# Designing a minibinder against a bacterial STAS/SEC14 domain protein

A tryptophan on one helix of this bacterial STAS/SEC14 domain-containing protein sits among aromatic and aliphatic neighbours, in a largely nonpolar site with a few charges. The starting minibinder has 69 residues in three helices.

Target: MIEIMPETAGKTLVVKAKGMLTSEDYEKIFIPQLKQLIDQFGKIRVLLYLDENFTGWELDAAWDDALFGLQHRHDFEKVAVVSDQQWVAWATKVGSYFMDGQVATYKISEFQNAITWIKG

Starting binder: QNIREIFVREIKRIIEKLIKYRKKHDDEEEDEEDEEEEERLFMELVFLAKVGGPYLNNEELDEIFKLLQ

Predicted structure:
Amino acid sequence: MIEIMPETAGKTLVVKAKGMLTSEDYEKIFIPQLKQLIDQFGKIRVLLYLDENFTGWELDAAWDDALFGLQHRHDFEKVAVVSDQQWVAWATKVGSYFMDGQVATYKISEFQNAITWIKG
Amino acid sequence: QNIREIFVREIKRIIEKLIKYRKKHDDEEEDEEDEEEEERLFMELVFLAKVGGPYLNNEELDEIFKLLQ
């Protein structure tokens, strides 16, 4: 399940993920919001807050994420991933090696630092 | 355990190929076919990281990450 957070403003999309991210979450919520902001601003910023109960991506959602990321790898100015899970931080770092924009990871206790960074 | 070893092996294989394509790009020798292959490998890497990552321990993650340094 995905939820758009109130910190969302301008070219910055802030979303929260709970449990498993599904292809429905991506196709009906996340991707449409990303496309709208990209169309409006060109380069955008995204903060992904992964809830304590976040368990991963459904297979179709992982594929949707990879495809969208590839198609738009030049359209992300800043990406922040907030999670206490070590494998998430690692996967983010691996993915960032081949992306244009700035990518950072934060612990859940550092959420406000992530907000300050993504809007700065 | 065999599934974890397969994930680690495939992720490492993809990373090693991507590093070669990135060097080719930095040397300005990359053509359109190279870019398409690089894009496919990147997509596969992101996919494998997201579906395989929850099953890997910190030692396996560190092993993979050393290839990027």

All structures and binding effects here are computed, and only experiments could confirm them. Each mutant carries substitutions in the binder and is compared with the parent, the best design so far.

## Around target W90

Q: What does L61K do in the binder's third helix?

A: Predicted binding is much stronger. L61 rests against target W87 and W90; K61 leaves W87 but stays on W90 and forms a backbone hydrogen bond with it. Binder L56 also reaches W90, and binder F65 reaches target V94. Lysine's long hydrocarbon stem may suit the ring while its charge stays in water. This mutant becomes the parent.

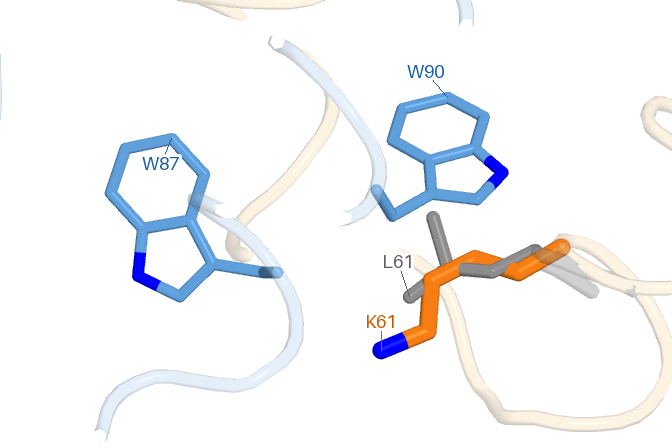
L61K beside target W87 and W90, with the old side chain gray, the new one orange and target residues blue. Here and below, any dashes link polar atoms that lie close in one sampled model; only those that persist from model to model count as bonds in the text.

## The central helix and its flanks

Q: How do E39I, K50S and I64F fare together?

A: Predicted affinity is far lower, and no reliable binding arrangement emerges. In the parent, E39 and K50 form salt bridges with target R73 and D65, and I64 touches target W90. Removing both charges may contribute, but no single substitution can be blamed.

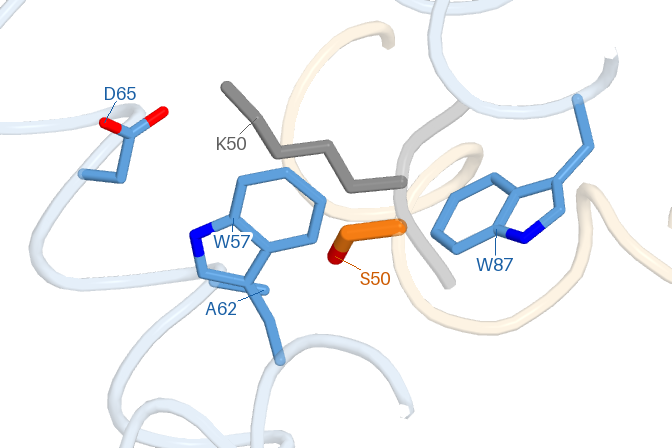
K50S laid onto the parent's pose, near target W57, A62, D65 and W87.

Q: What about M43R, L45V and P54E?

A: They are predicted to be severely damaging, leaving the binder's position uncertain. M43 normally lies among target W63, A66, L67 and L70, L45 against V94 and F98, and P54 against W87. Two new charges and a shorter side chain plausibly fit these nonpolar surfaces badly.

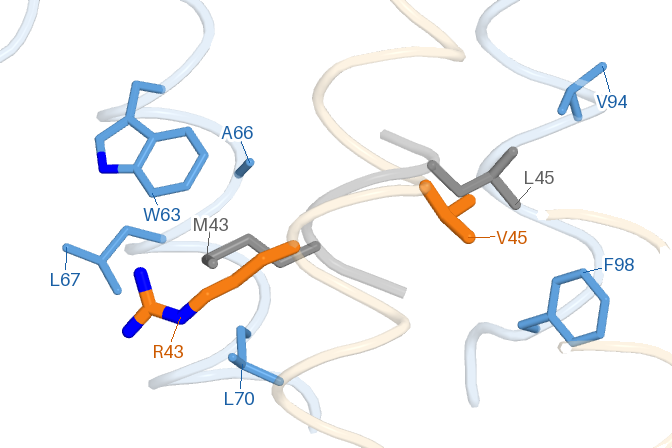
M43R and L45V laid onto the parent's pose, near target W63, L67, L70, V94 and F98.

Q: What follows from L18Q, L45D and K50S?

A: The modelled interface deteriorates sharply, with no dependable pose. L18 and L45 both cover target F98 in the parent, so polar replacements would probably be costly to bury. Serine also cannot form K50's salt bridge.

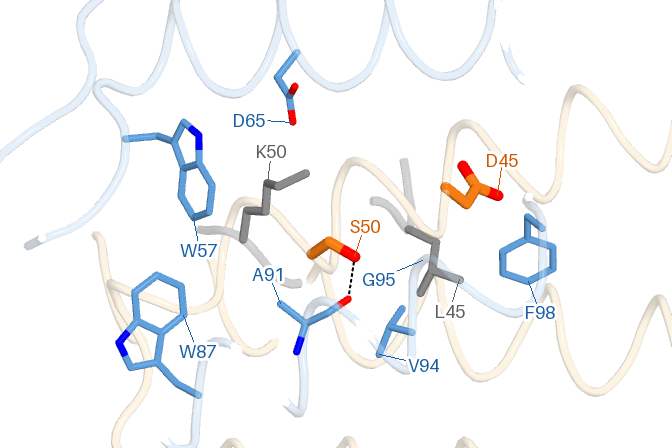
K50S and L45D near target W57, D65, V94 and F98.

Q: How does the binder respond to L18P, R22Y and L68H?

A: It is a far poorer predicted binder and cannot be placed with confidence. All three original residues touch target F98, and R22 hydrogen-bonds to the backbone of target Y97. Proline may additionally disrupt the first helix.

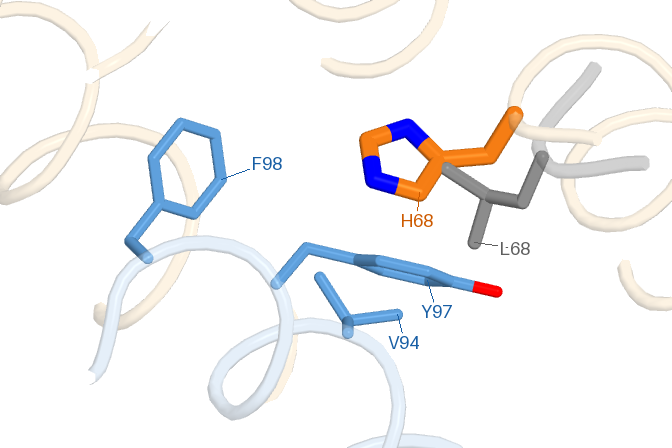
L68H near target V94, Y97 and F98.

Q: What happens with F47Y and K50Q?

A: Predicted binding is much weaker, and the pose is unresolved. F47 lies against target A62 and W63, where an added hydroxyl might not fit, while glutamine lacks the charge that pairs K50 with target D65. Either could be responsible.

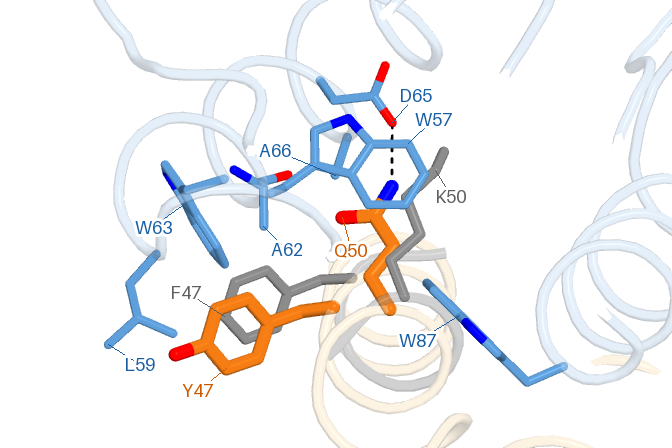
K50Q and F47Y near target W57, A62, W63 and D65.

Q: What does K50L do alone?

A: Predicted affinity is lower. Leucine still touches target W57 and D65 and adds A62, but the salt bridge is gone. In this parent, the extra packing apparently does not repay that loss.

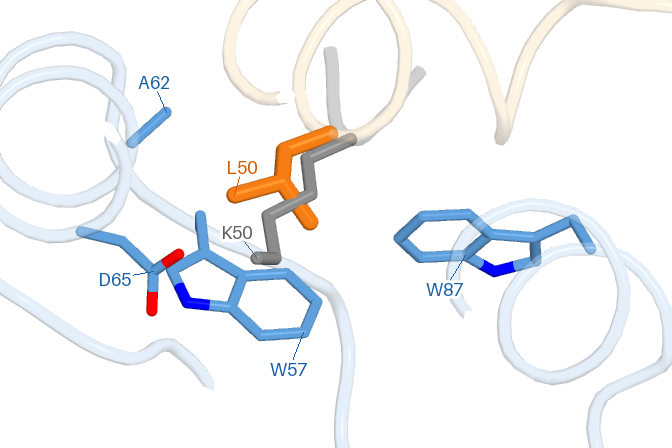
K50L near target W57, A62, D65 and W87.

Q: How do I19E and F47K compare with the parent?

A: The pair is predicted to be very damaging and yields no trustworthy complex. I19 contacts target F98, and F47 contacts A62 and W63. Both substitutions bring charge to nonpolar patches, a likely liability.

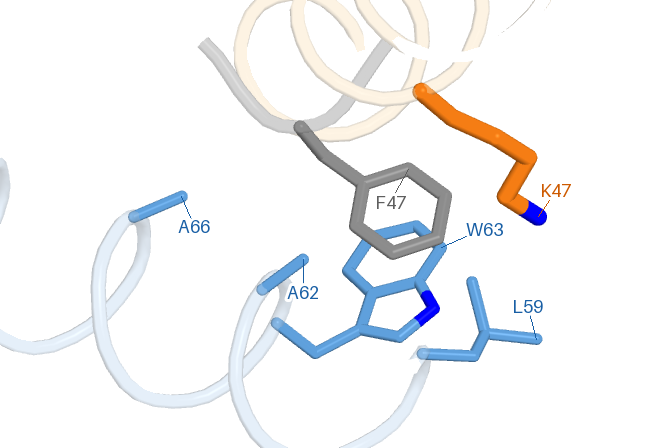
F47K near target L59, A62, W63 and A66.

## The target face from W87 to F98

Q: What is the effect of F42Y, L45Y and F65A?

A: The mutant is a poorer predicted binder. Y42 trades target L70 for G95, and Y45 leaves F98 while hydrogen-bonding to the backbone of target A91. A65 only grazes target W90, where F65 covered W90, K93 and V94. Lost packing may outweigh the new bond and an added salt bridge from binder R22 to target D100.

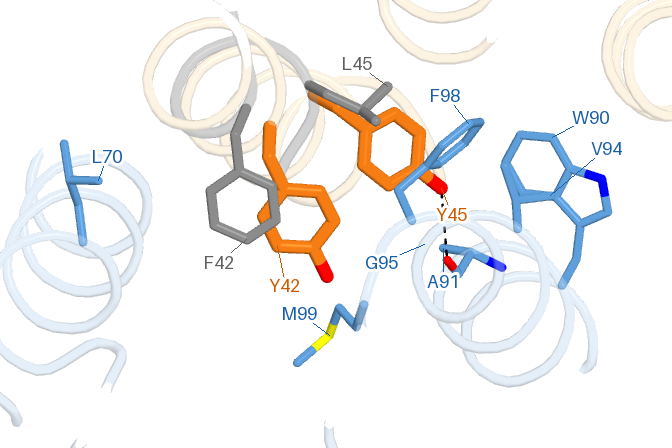
F42Y and L45Y near target L70, A91, V94, G95 and F98.

Q: What does I64F do by itself?

A: The modelled interface deteriorates. Both side chains touch target W90, but binder F42, L45 and F65 lose target M99, F98 and W90 respectively. Although binder A49 gains contacts, the larger ring seems to unsettle its neighbours.

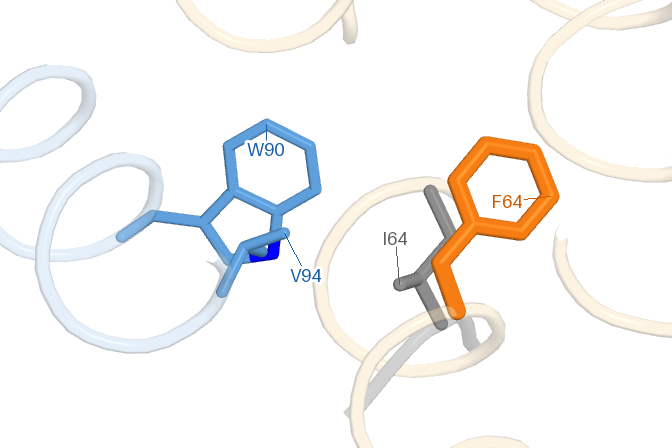
I64F near target W90 and V94.

Q: And D31T with K61F and F65L?

A: Predicted binding is weaker. Loop position 31 makes no lasting target contact either way. F61 reaches target W87 as well as W90 but lacks the backbone hydrogen bond, and L65 loses target V94. The missing bond may matter, though these effects cannot be separated.

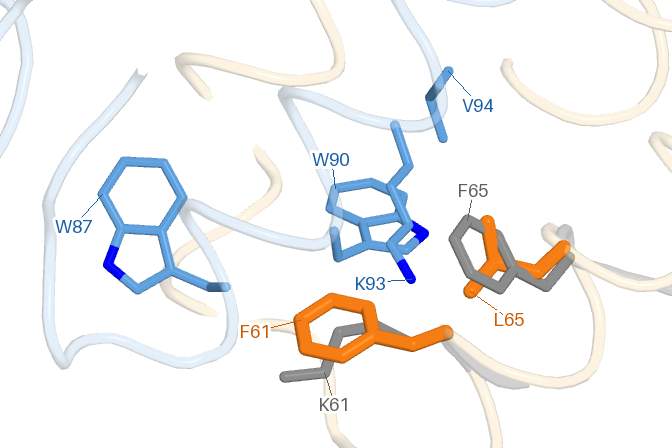
F65L and K61F near target W87, W90, K93 and V94.

Q: What changes with F7Y?

A: It is predicted to be tolerated, with essentially no gain or loss. Neither residue steadily touches the target, which probably explains the indifference, although binder F65 slips off target W90. The parent stays.

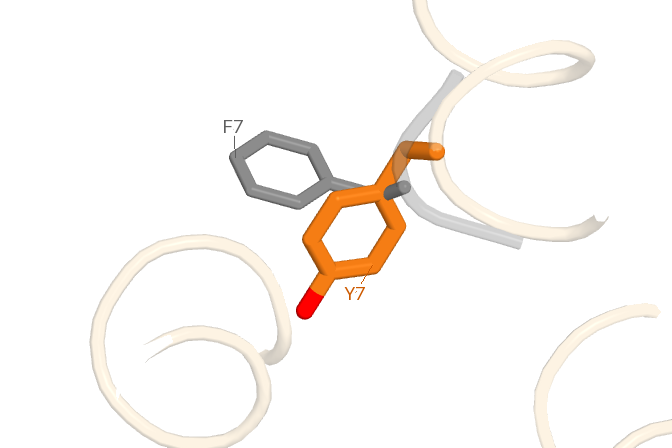
F7Y, with no target residue close enough to draw.

Q: How does L68R fare near the binder's C-terminus?

A: Predicted affinity is much lower. L68 nestles against target V94, Y97 and F98, whereas arginine keeps only Y97. This corner appears to want a compact hydrophobic side chain.

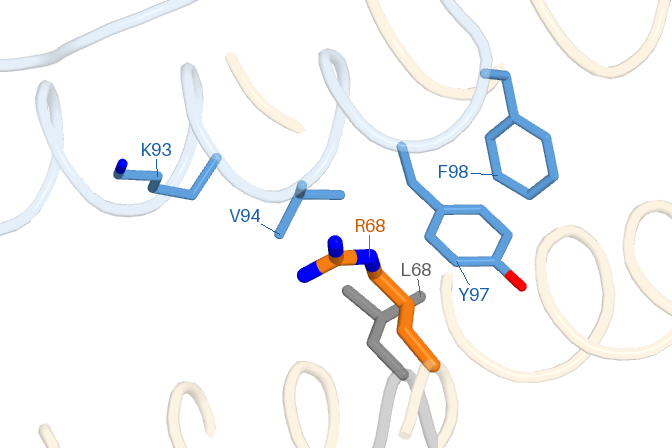
L68R near target K93, V94, Y97 and F98.

Q: What does L18F do in the first helix?

A: Predicted binding is weaker. Phenylalanine keeps target F98 and adds Y97, but binder R22 loses F98, and binder F65 loses target W90 and V94. Despite small gains elsewhere, the bulk may disturb how the helices sit.

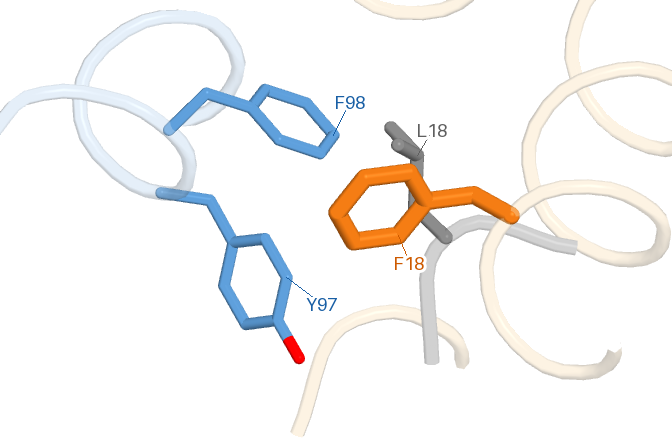
L18F near target Y97 and F98.

## Along the central helix, from target W57 to R73

Q: What comes of combining K50L and P54S?

A: The modelled interface deteriorates greatly. L50 again gives up the salt bridge to target D65, while S54 touches target W87 as proline does. The contacts do not explain why this fares worse than K50L alone; proline may help shape the helix end.

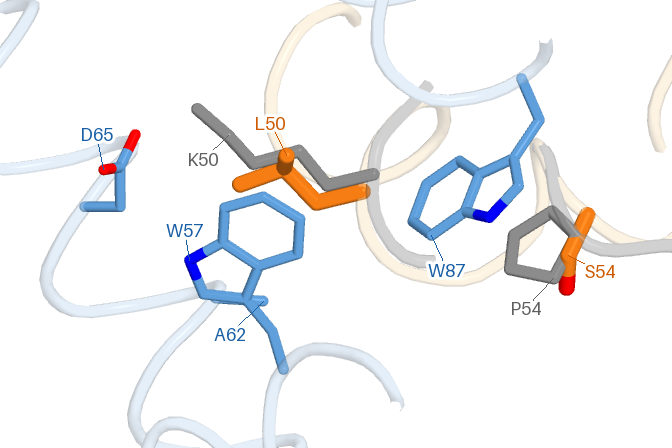
K50L and P54S near target W57, A62, D65 and W87.

Q: What do F42K and M43I do together?

A: They are predicted to be highly advantageous. K42 keeps target L70 and F98, loses M99 and sits near the like-charged R73. I43 retains methionine's contacts with target W63, A66, L67 and L70. Binder E44, V46 and A49 now reach target W63, F98 and W90 respectively, while binder R22 and E39 lose some packing. The helix may seat better, though neither substitution can take sole credit. This is the new parent.

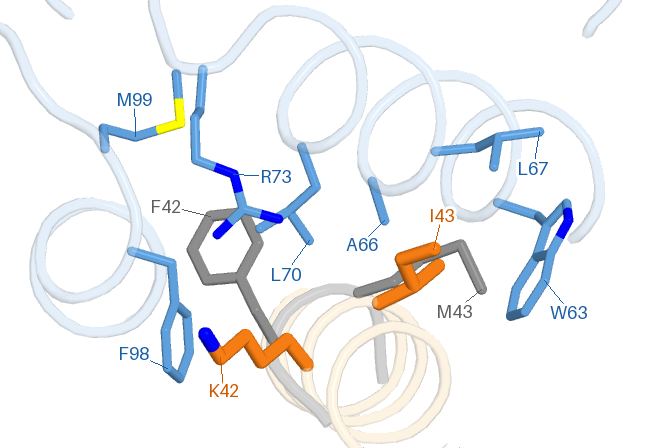
M43I and F42K near target W63, L67, L70, R73 and F98.

Q: What does K50L do in this parent?

A: Predicted binding is far weaker. The binder shifts, and L50 meets target V81, W87 and A91 instead of W57 and D65. Binder E39 also loses its salt bridge to target R73. Here K50 seems to help hold the pose.

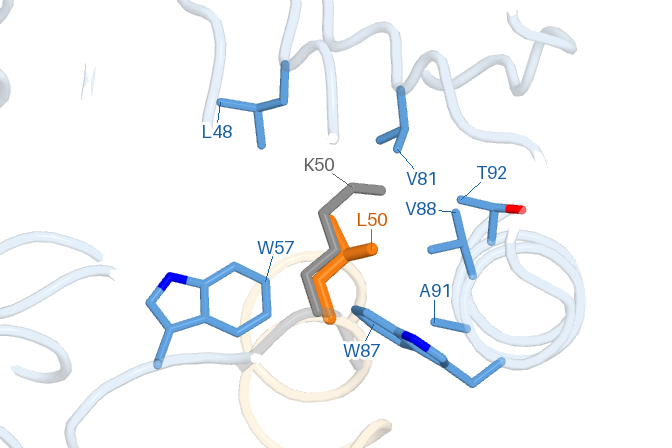
K50L with the old binder laid onto the new pose, near target W57, V81, W87 and A91.

Q: How do N2S, F47S and F65L fare?

A: The mutant is a better predicted binder. Position 2 stays clear of the target. S47 gives up target L59, keeps A62 and W63, and hydrogen-bonds to the backbone of A62, which binder K50 now also touches. L65 adds target W90 to this parent's K93 contact. The bond and packing may both help, but neither is isolated. All three substitutions carry forward.

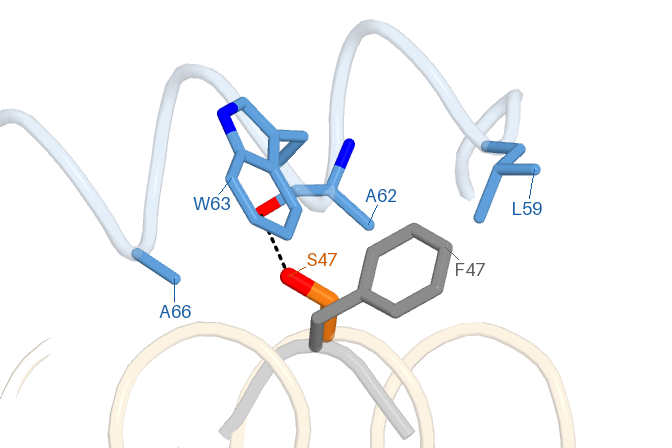
F47S near target L59, A62, W63 and A66.

Q: What about K50L together with V51T?

A: Predicted affinity is about unchanged, so the parent stays. L50 keeps target W57, A62 and D65 without the salt bridge, and T51 touches target L59 as valine does. Binder I43 regains target L70, while S47 loses its hydrogen bond. The contacts leave unclear why leucine is tolerated here; the cost of losing lysine seems to depend on its surroundings.

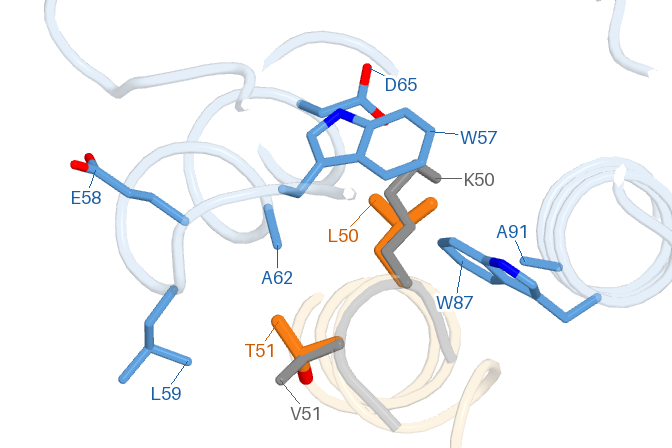
K50L and V51T near target W57, L59, A62 and D65.

## What this target wants from a binder

The best design carries N2S, F42K, M43I, F47S, L61K and F65L. Its interface is modelled with confidence, and predicted binding is far stronger than at the start.

Final binder: QSIREIFVREIKRIIEKLIKYRKKHDDEEEDEEDEEEEERLKIELVSLAKVGGPYLNNEEKDEILKLLQ

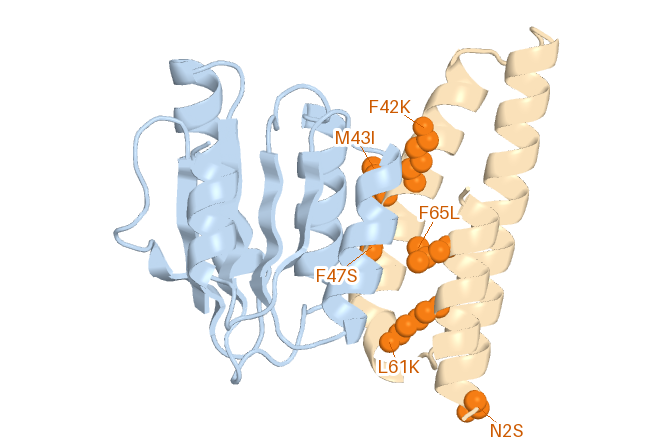
The final complex, with the target pale blue, the binder pale orange and side chains that differ from the start as orange spheres.

The predictions favor a hydrophobic core: binder I43 against target W63 and L67, binder L45 and V46 against target F98, and binder L68 against target V94 and Y97. Around target W90, they favor lysine at binder position 61, with aliphatic I64 and L65 alongside. Lysine at 42 and a small hydrogen-bonding serine at 47 also fit, although these, like I43 and L65, are supported only in combination.

Binder E39 and K50 supply salt bridges to target R73 and D65. Lysine is the safer choice at 50, though not indispensable in every background, and proline is worth keeping at 54.

The predictions disfavor arginine at 68 and phenylalanine at 18 or 64. Combined mutants also caution against charges at 19, 43, 45 and 47. A bigger side chain or an added contact helps little if the neighbouring packing suffers.